Target, the bacterial FAD assembly factor SdhE: MEHDLIVNHLTKLHWACRRGMLELDVLLGNFLKEAYPGLPVEEKKIFVELLECADTDLFAWLLGQEKPAEGKFAKITEAIRCHAQSRVQL

Starting design, an 88-residue minibinder: MAFRELSEEERERIRKRLERRFERVIRSMERLKERKKRGGDEEEIRREFAELDIQFYITVFIAQHPGLAEYLRELIEEFLRIAREVQQ

The site on SdhE includes helical residues such as Leu22, Glu23, Leu27, Leu63, Arg81 and Gln85, plus loop residues such as Gln65, Val88 and Leu90. Below, residues are the binder's unless marked as the target's. All structures and binding effects here are predictions, not experimental results.

## Candidate 1: position 55

The substitution p.Gln55Arg replaces a helix 2 residue that hydrogen-bonds to and rests against target Gln65. The model finds binding far less likely and offers no reliable pose. Arginine's extra length and charge may fit poorly near target Arg81.

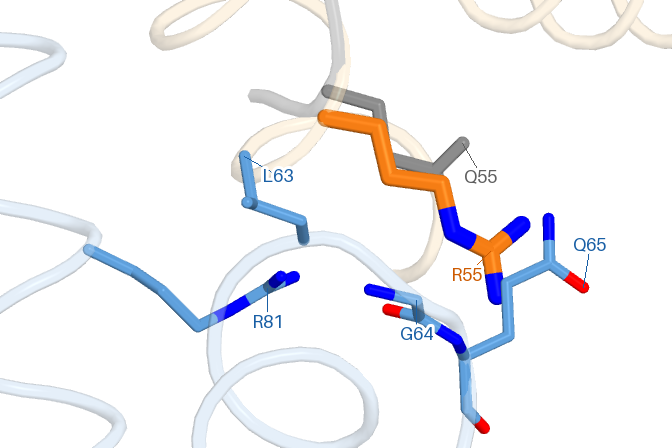
p.Gln55Arg overlaid on the earlier pose near target Gln65 and Arg81, with the old side chain gray, the new orange and target residues blue. Throughout, dashed lines are the polar contacts of just the one model drawn; a bond that most other predictions lack is treated as absent in the text.

## Candidate 2: position 56

Phe56, on helix 2, lies against target Leu90. Adding a hydroxyl with p.Phe56Tyr is computed to be strongly unfavorable. No dependable complex emerges, perhaps because the polar group lands in greasy surroundings.

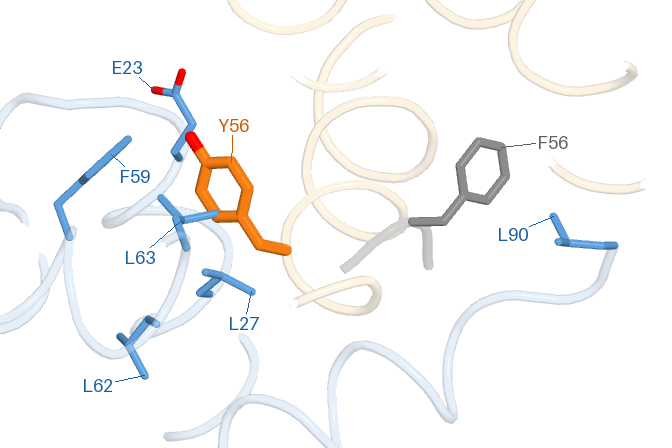
p.Phe56Tyr on the earlier pose, with target Leu27, Leu63 and Leu90.

## Candidate 3: position 62

Next, p.Ile62Val shortens a helix 2 side chain touching target Glu23 and Leu27. This candidate is less likely to bind, by the model. Valine keeps both partners but may fill the space less snugly.

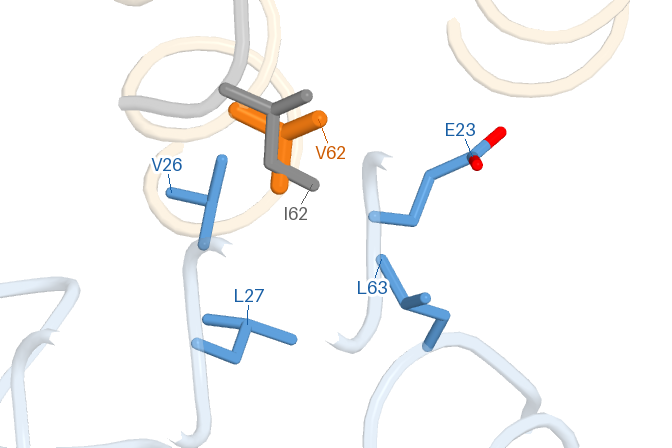
p.Ile62Val beside target Glu23 and Leu27.

## Candidate 4: positions 2, 51, 58 and 68

This one combines p.Ala2Ile + p.Glu51Asp + p.Ile58Val + p.Leu68Tyr. Glu51 forms a salt bridge with target Arg81, and Ile58 contacts target Leu27 and Arg81. In the loops, Ala2 grazes target Arg18 and Leu68 has no lasting partner. The set is computed to be highly unfavorable, leaving the pose uncertain. Shortening both partners of target Arg81 could be responsible.

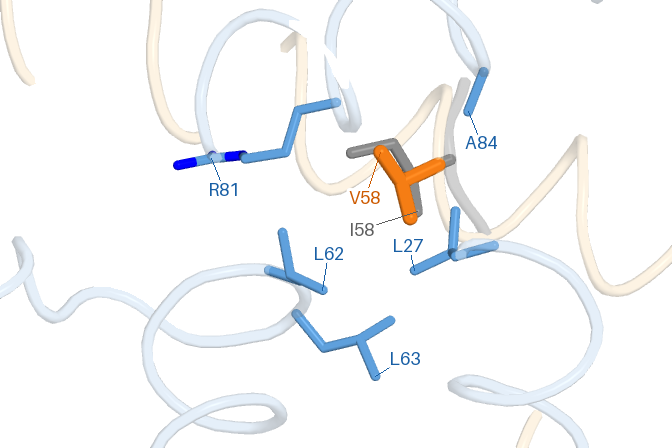
p.Ile58Val near target Leu27 and Arg81.

## Candidate 5: position 55

With p.Gln55Asn, the amide that bonds to target Gln65 moves one carbon closer to the backbone. Predicted binding becomes much less likely, with no convincing pose. Since arginine also fares badly, this spot seems to need both glutamine's reach and its neutral amide.

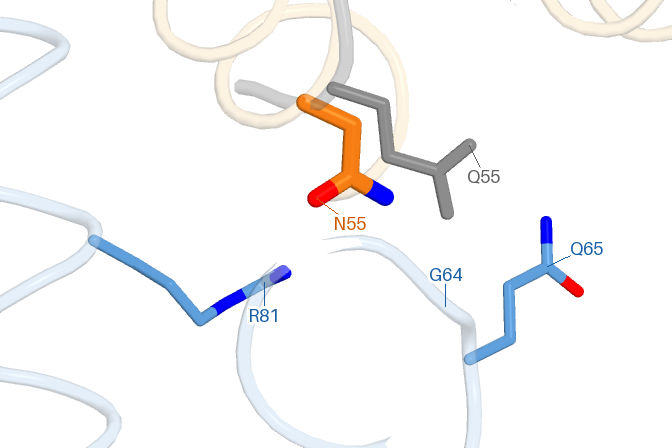
p.Gln55Asn on the earlier pose, near target Gln65 and Arg81.

## Candidate 6: positions 14, 55, 60 and 62

In p.Ile14Val + p.Gln55Arg + p.Val60Ile + p.Ile62Val, the old residues contact, respectively, target Leu22, Gln65, Val88, and Glu23 with Leu27. The candidate is far less likely to bind, by the model, which cannot place it reliably. Arg55 alone does similar damage, so little can be said about positions 14 and 60.

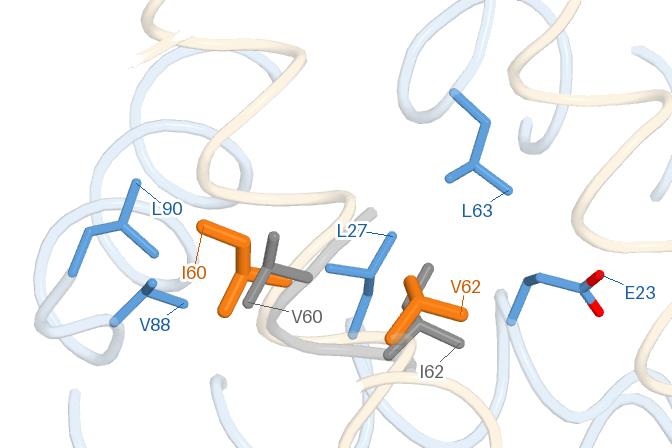
p.Val60Ile + p.Ile62Val on the earlier pose, with target Glu23, Leu27 and Val88.

## Candidate 7: positions 21, 54, 57 and 62

Here the substitutions are p.Arg21Leu + p.Ile54Gln + p.Tyr57Lys + p.Ile62Val. Arg21, on helix 1, touches target Leu63 and hydrogen-bonds to its backbone. On helix 2, Ile54 contacts target Arg81, Cys82 and Gln85, Tyr57 covers target Gln85, Val88 and Leu90, and Ile62 meets target Glu23 and Leu27. The combination is computed to be favorable, and all four enter the working design.

Gln54 now hydrogen-bonds to target Glu78, Arg81 and Gln85, while Leu21, Lys57 and Val62 keep their predecessors' packing partners. Gln55 gains hydrogen bonds to target Arg81 and the target Leu63 backbone. Losses include the Glu51 salt bridge and Asp53's bond to target Gln85. The new polar network plausibly outweighs them, though no substitution can take sole credit.

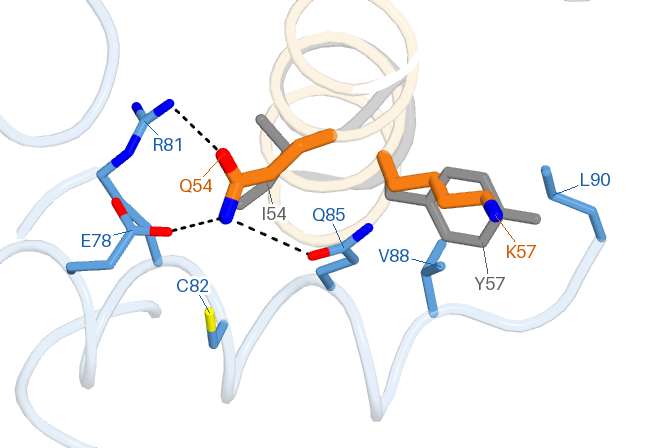
p.Ile54Gln + p.Tyr57Lys with target Glu78, Arg81, Gln85, Val88 and Leu90.

## Candidate 8: position 54

The substitution p.Gln54Thr puts a short hydroxyl side chain where glutamine bonds to target Glu78, Arg81 and Gln85. By the model, binding is less likely. Threonine only leans on target Gln85, apparently too short to make those bonds.

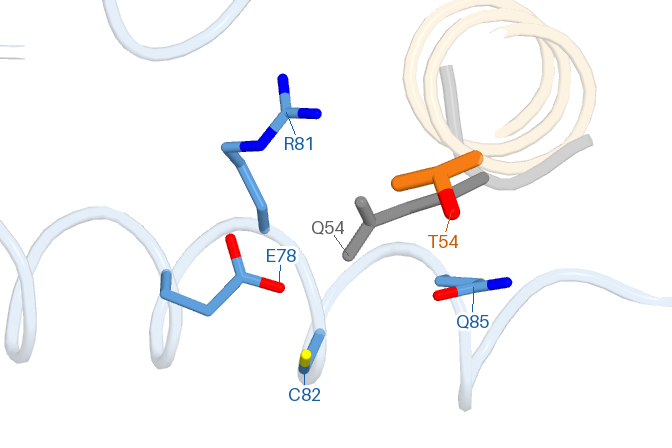
p.Gln54Thr facing target Glu78, Arg81 and Gln85.

## Candidate 9: position 54

Replacing the same hydrogen-bonding glutamine with a ring, p.Gln54His, is computed to be unfavorable. Histidine still bonds to target Glu78 and Gln85 and touches target Cys82, but merely rests against target Arg81. Despite added contacts elsewhere, a flexible amide seems better suited to these polar partners.

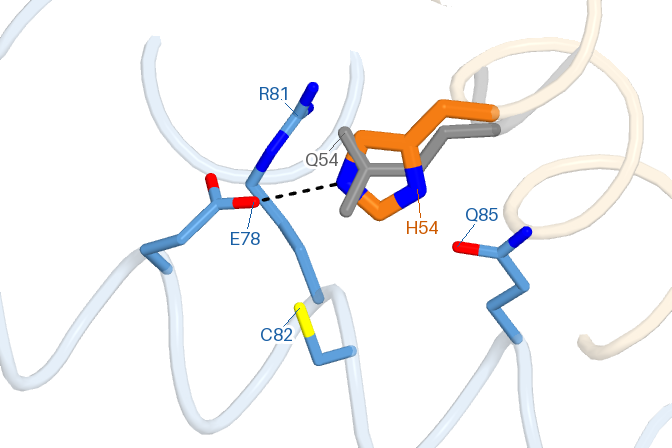
p.Gln54His with target Glu78, Arg81, Cys82 and Gln85.

## Candidate 10: position 18

Leu18, on helix 1, only brushes target Glu23. With p.Leu18Asn the binder is more likely to bind, by the model, and Asn18 joins the working design. Its own contact is just as faint, so it does not explain the gain. Elsewhere, Val62 reaches target Leu63 and Ile76 and Leu80 meet target Leu90, while other contacts lapse, including Ile58 with target Leu27.

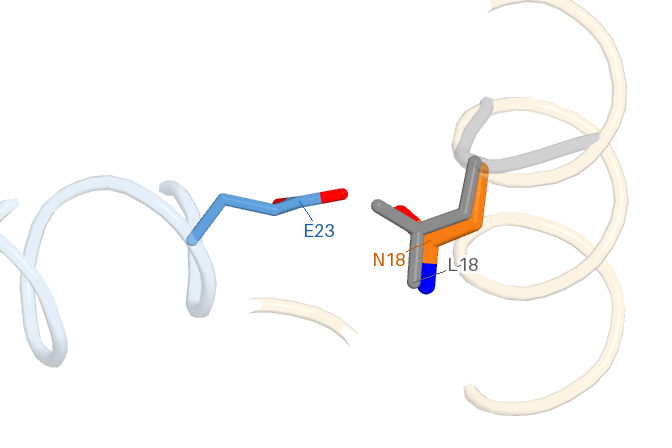
p.Leu18Asn near target Glu23.

## Candidate 11: positions 6, 24, 57 and 65

The set is p.Leu6Ser + p.Arg24Ala + p.Lys57Arg + p.His65Asn. Lys57 lies along target Gln85, Val88 and Leu90, and loop residue His65 contacts target Leu22. Leu6 skims target Leu22, as Arg24 does target Gly64 and Gln65. The computed effect is very unfavorable. The binder shifts: Asn65 just grazes target Gln65, and the other three have no stable contact. Weakened packing at both ends of the site may be the cause.

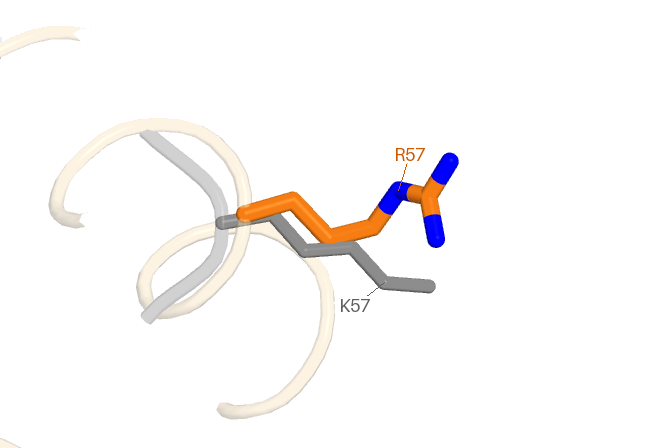
p.Lys57Arg with the old binder laid onto the new pose and no target residue close enough to draw.

## Candidate 12: positions 3, 41, 55 and 61

Consider p.Phe3Pro + p.Asp41Ser + p.Gln55Arg + p.Phe61Val. Loop residue Phe3 touches target Leu22, Asp41 has no regular partner, and Gln55 engages target Leu63, Gln65 and Arg81. Phe61, on helix 2, nestles among target Val26, Leu27, Asn30, Ala84, Arg87 and Val88. The model rates binding far less likely and settles on no pose. Arg55 is again a suspect, as is losing the aromatic rings.

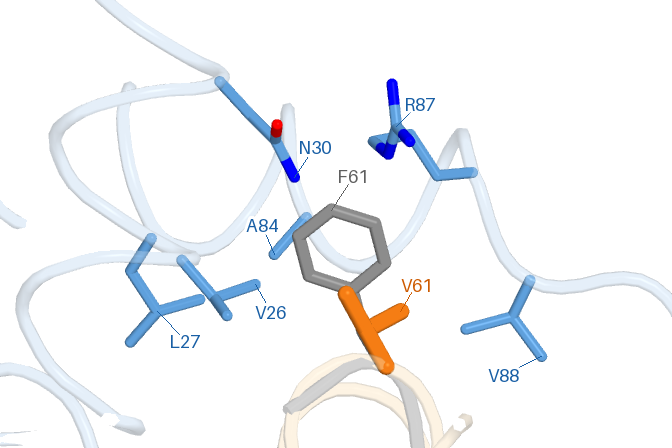
p.Phe61Val among target Val26, Leu27, Asn30, Ala84, Arg87 and Val88.

## Candidate 13: positions 52, 60, 61 and 62

All of p.Leu52Met + p.Val60Leu + p.Phe61Tyr + p.Val62Ala fall on helix 2. Leu52 brushes target Gln65, Val60 touches target Val88, Phe61 fills its pocket, and Val62 contacts target Glu23, Leu27 and Leu63. Together they are computed to be unfavorable.

Tyr61 keeps the pocket contacts and adds a hydrogen bond to target Asn30, and Met52 remains peripheral. However, Leu60 makes only glancing contact, Ala62 loses target Leu63, and Gln54 loses its bond to target Arg81. Those losses may outweigh the new bond.

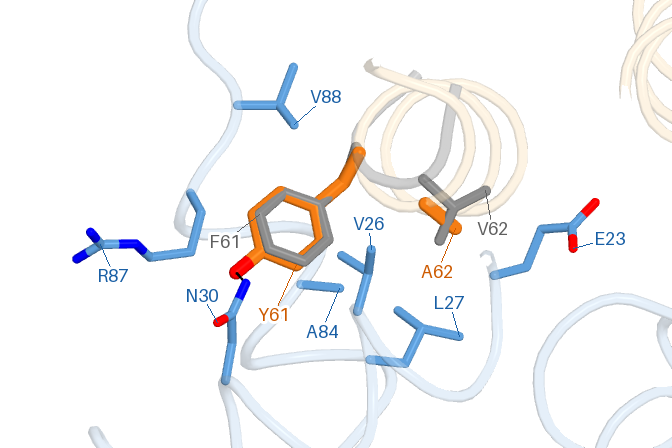
p.Phe61Tyr + p.Val62Ala with target Glu23, Leu27, Asn30 and Val88.

## Candidate 14: positions 3, 17, 21 and 55

Now take p.Phe3Gln + p.Arg17His + p.Leu21Ile + p.Gln55Asp. Arg17, on helix 1, forms a salt bridge with target Glu23 and lies against target Met21 and Phe59. Phe3 touches target Leu22, Leu21 meets target Phe59 and Leu63, and Gln55 bonds to target Leu63 and Arg81. This candidate is much less likely to bind, by the model, and has no trustworthy pose. Histidine and aspartate probably cannot reproduce the longer side chains' polar contacts.

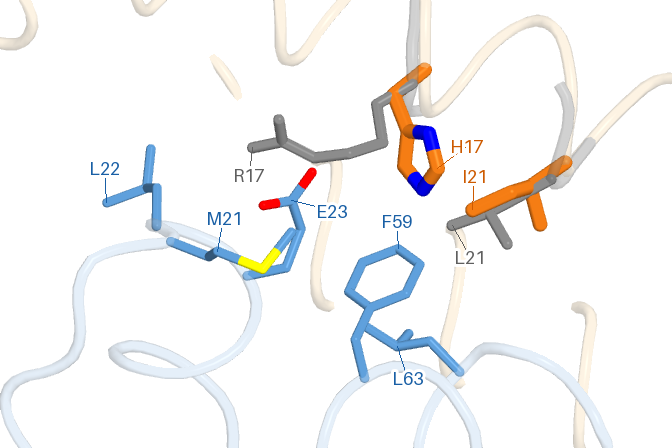
p.Arg17His + p.Leu21Ile on the earlier pose, with target Glu23, Phe59 and Leu63.

## Candidate 15: position 17

On its own, p.Arg17Phe swaps the charged partner of target Glu23 for an aromatic ring. It is computed to be sharply unfavorable. Phe17 keeps target Phe59 but loses target Met21 and the salt bridge, and Phe3, Leu21 and Phe56 also lose contacts. The charge pair likely helps hold helix 1 in place.

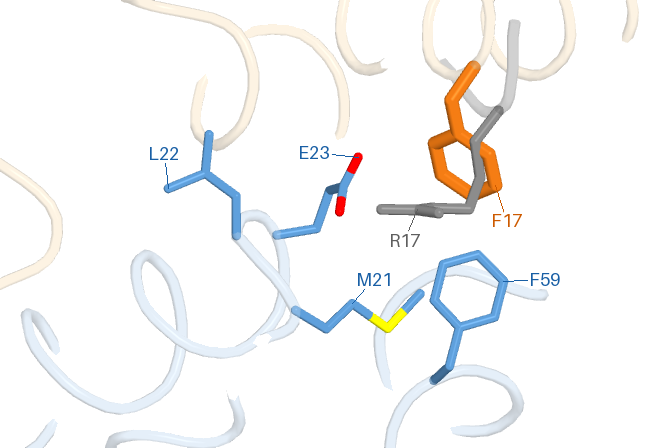
p.Arg17Phe near target Met21, Glu23 and Phe59.

## Candidate 16: positions 54, 55, 56 and 76

In p.Gln54Glu + p.Gln55Tyr + p.Phe56Ile + p.Ile76Ala, both glutamines that bond to target Arg81 change, along with two residues touching target Leu90, Phe56 and helix 3's Ile76. Modelled binding is far less likely, and the pose is unresolved. Glutamate cannot donate hydrogen bonds as glutamine does and may repel target Glu78, but any of the four could contribute.

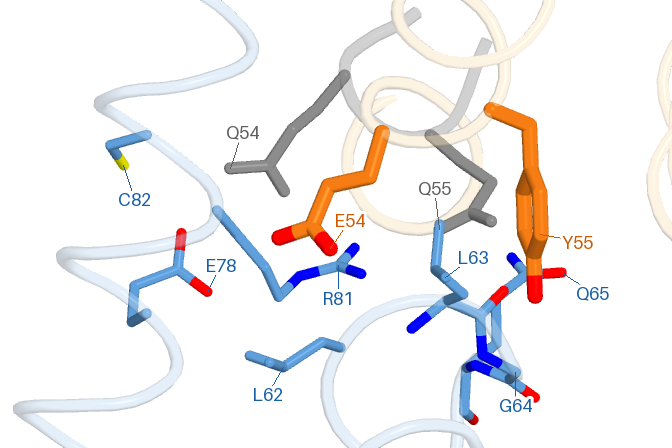
p.Gln54Glu + p.Gln55Tyr on the earlier pose, with target Gln65, Glu78 and Arg81.

## Candidate 17: position 61

Taken alone, p.Phe61Val removes the ring lodged among target Val26, Leu27, Asn30, Ala84, Arg87 and Val88. The change is computed to be heavily unfavorable. Valine reaches only target Ala84 and Val88, suggesting that a large ring is needed to span the pocket.

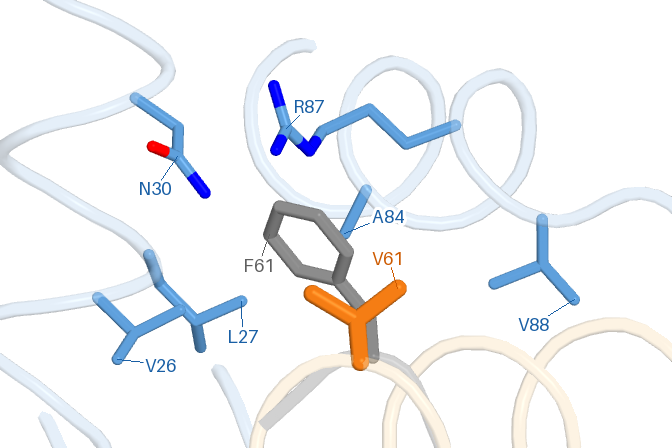
p.Phe61Val with target Val26, Leu27, Asn30, Ala84, Arg87 and Val88.

## What SdhE asks of a binder

The best design is candidate 10, carrying p.Leu18Asn + p.Arg21Leu + p.Ile54Gln + p.Tyr57Lys + p.Ile62Val. By the model, it is far more likely to bind than the starting design, and its interface is confidently predicted.

Final sequence: MAFRELSEEERERIRKRNERLFERVIRSMERLKERKKRGGDEEEIRREFAELDQQFKITVFVAQHPGLAEYLRELIEEFLRIAREVQQ

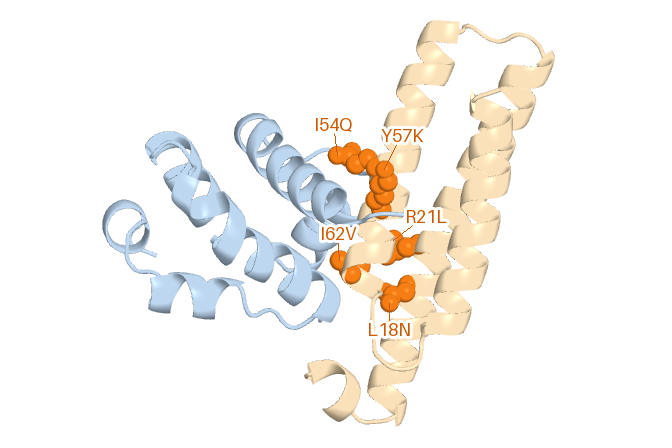
The final complex, target pale blue and binder pale orange, with side chains that differ from the start as orange spheres.

The predictions favor an interface carried mainly by helix 2: a large aromatic at 61 for the pocket between target Leu27 and Val88, and glutamines at 54 and 55 for the polar patch around target Arg81. They favor phenylalanine at 56 against target Leu90 and a branched hydrophobe at 62, where isoleucine beats valine in the only direct comparison. On helix 1, they prefer Arg17 paired with target Glu23, and Asn18 for unclear reasons. Leu21 and Lys57 fit, but are supported only as part of a group.

By the same predictions, avoid shortening, charging or stiffening the two glutamines, adding a hydroxyl at 56, shrinking the ring at 61, or giving up the salt bridge at 17.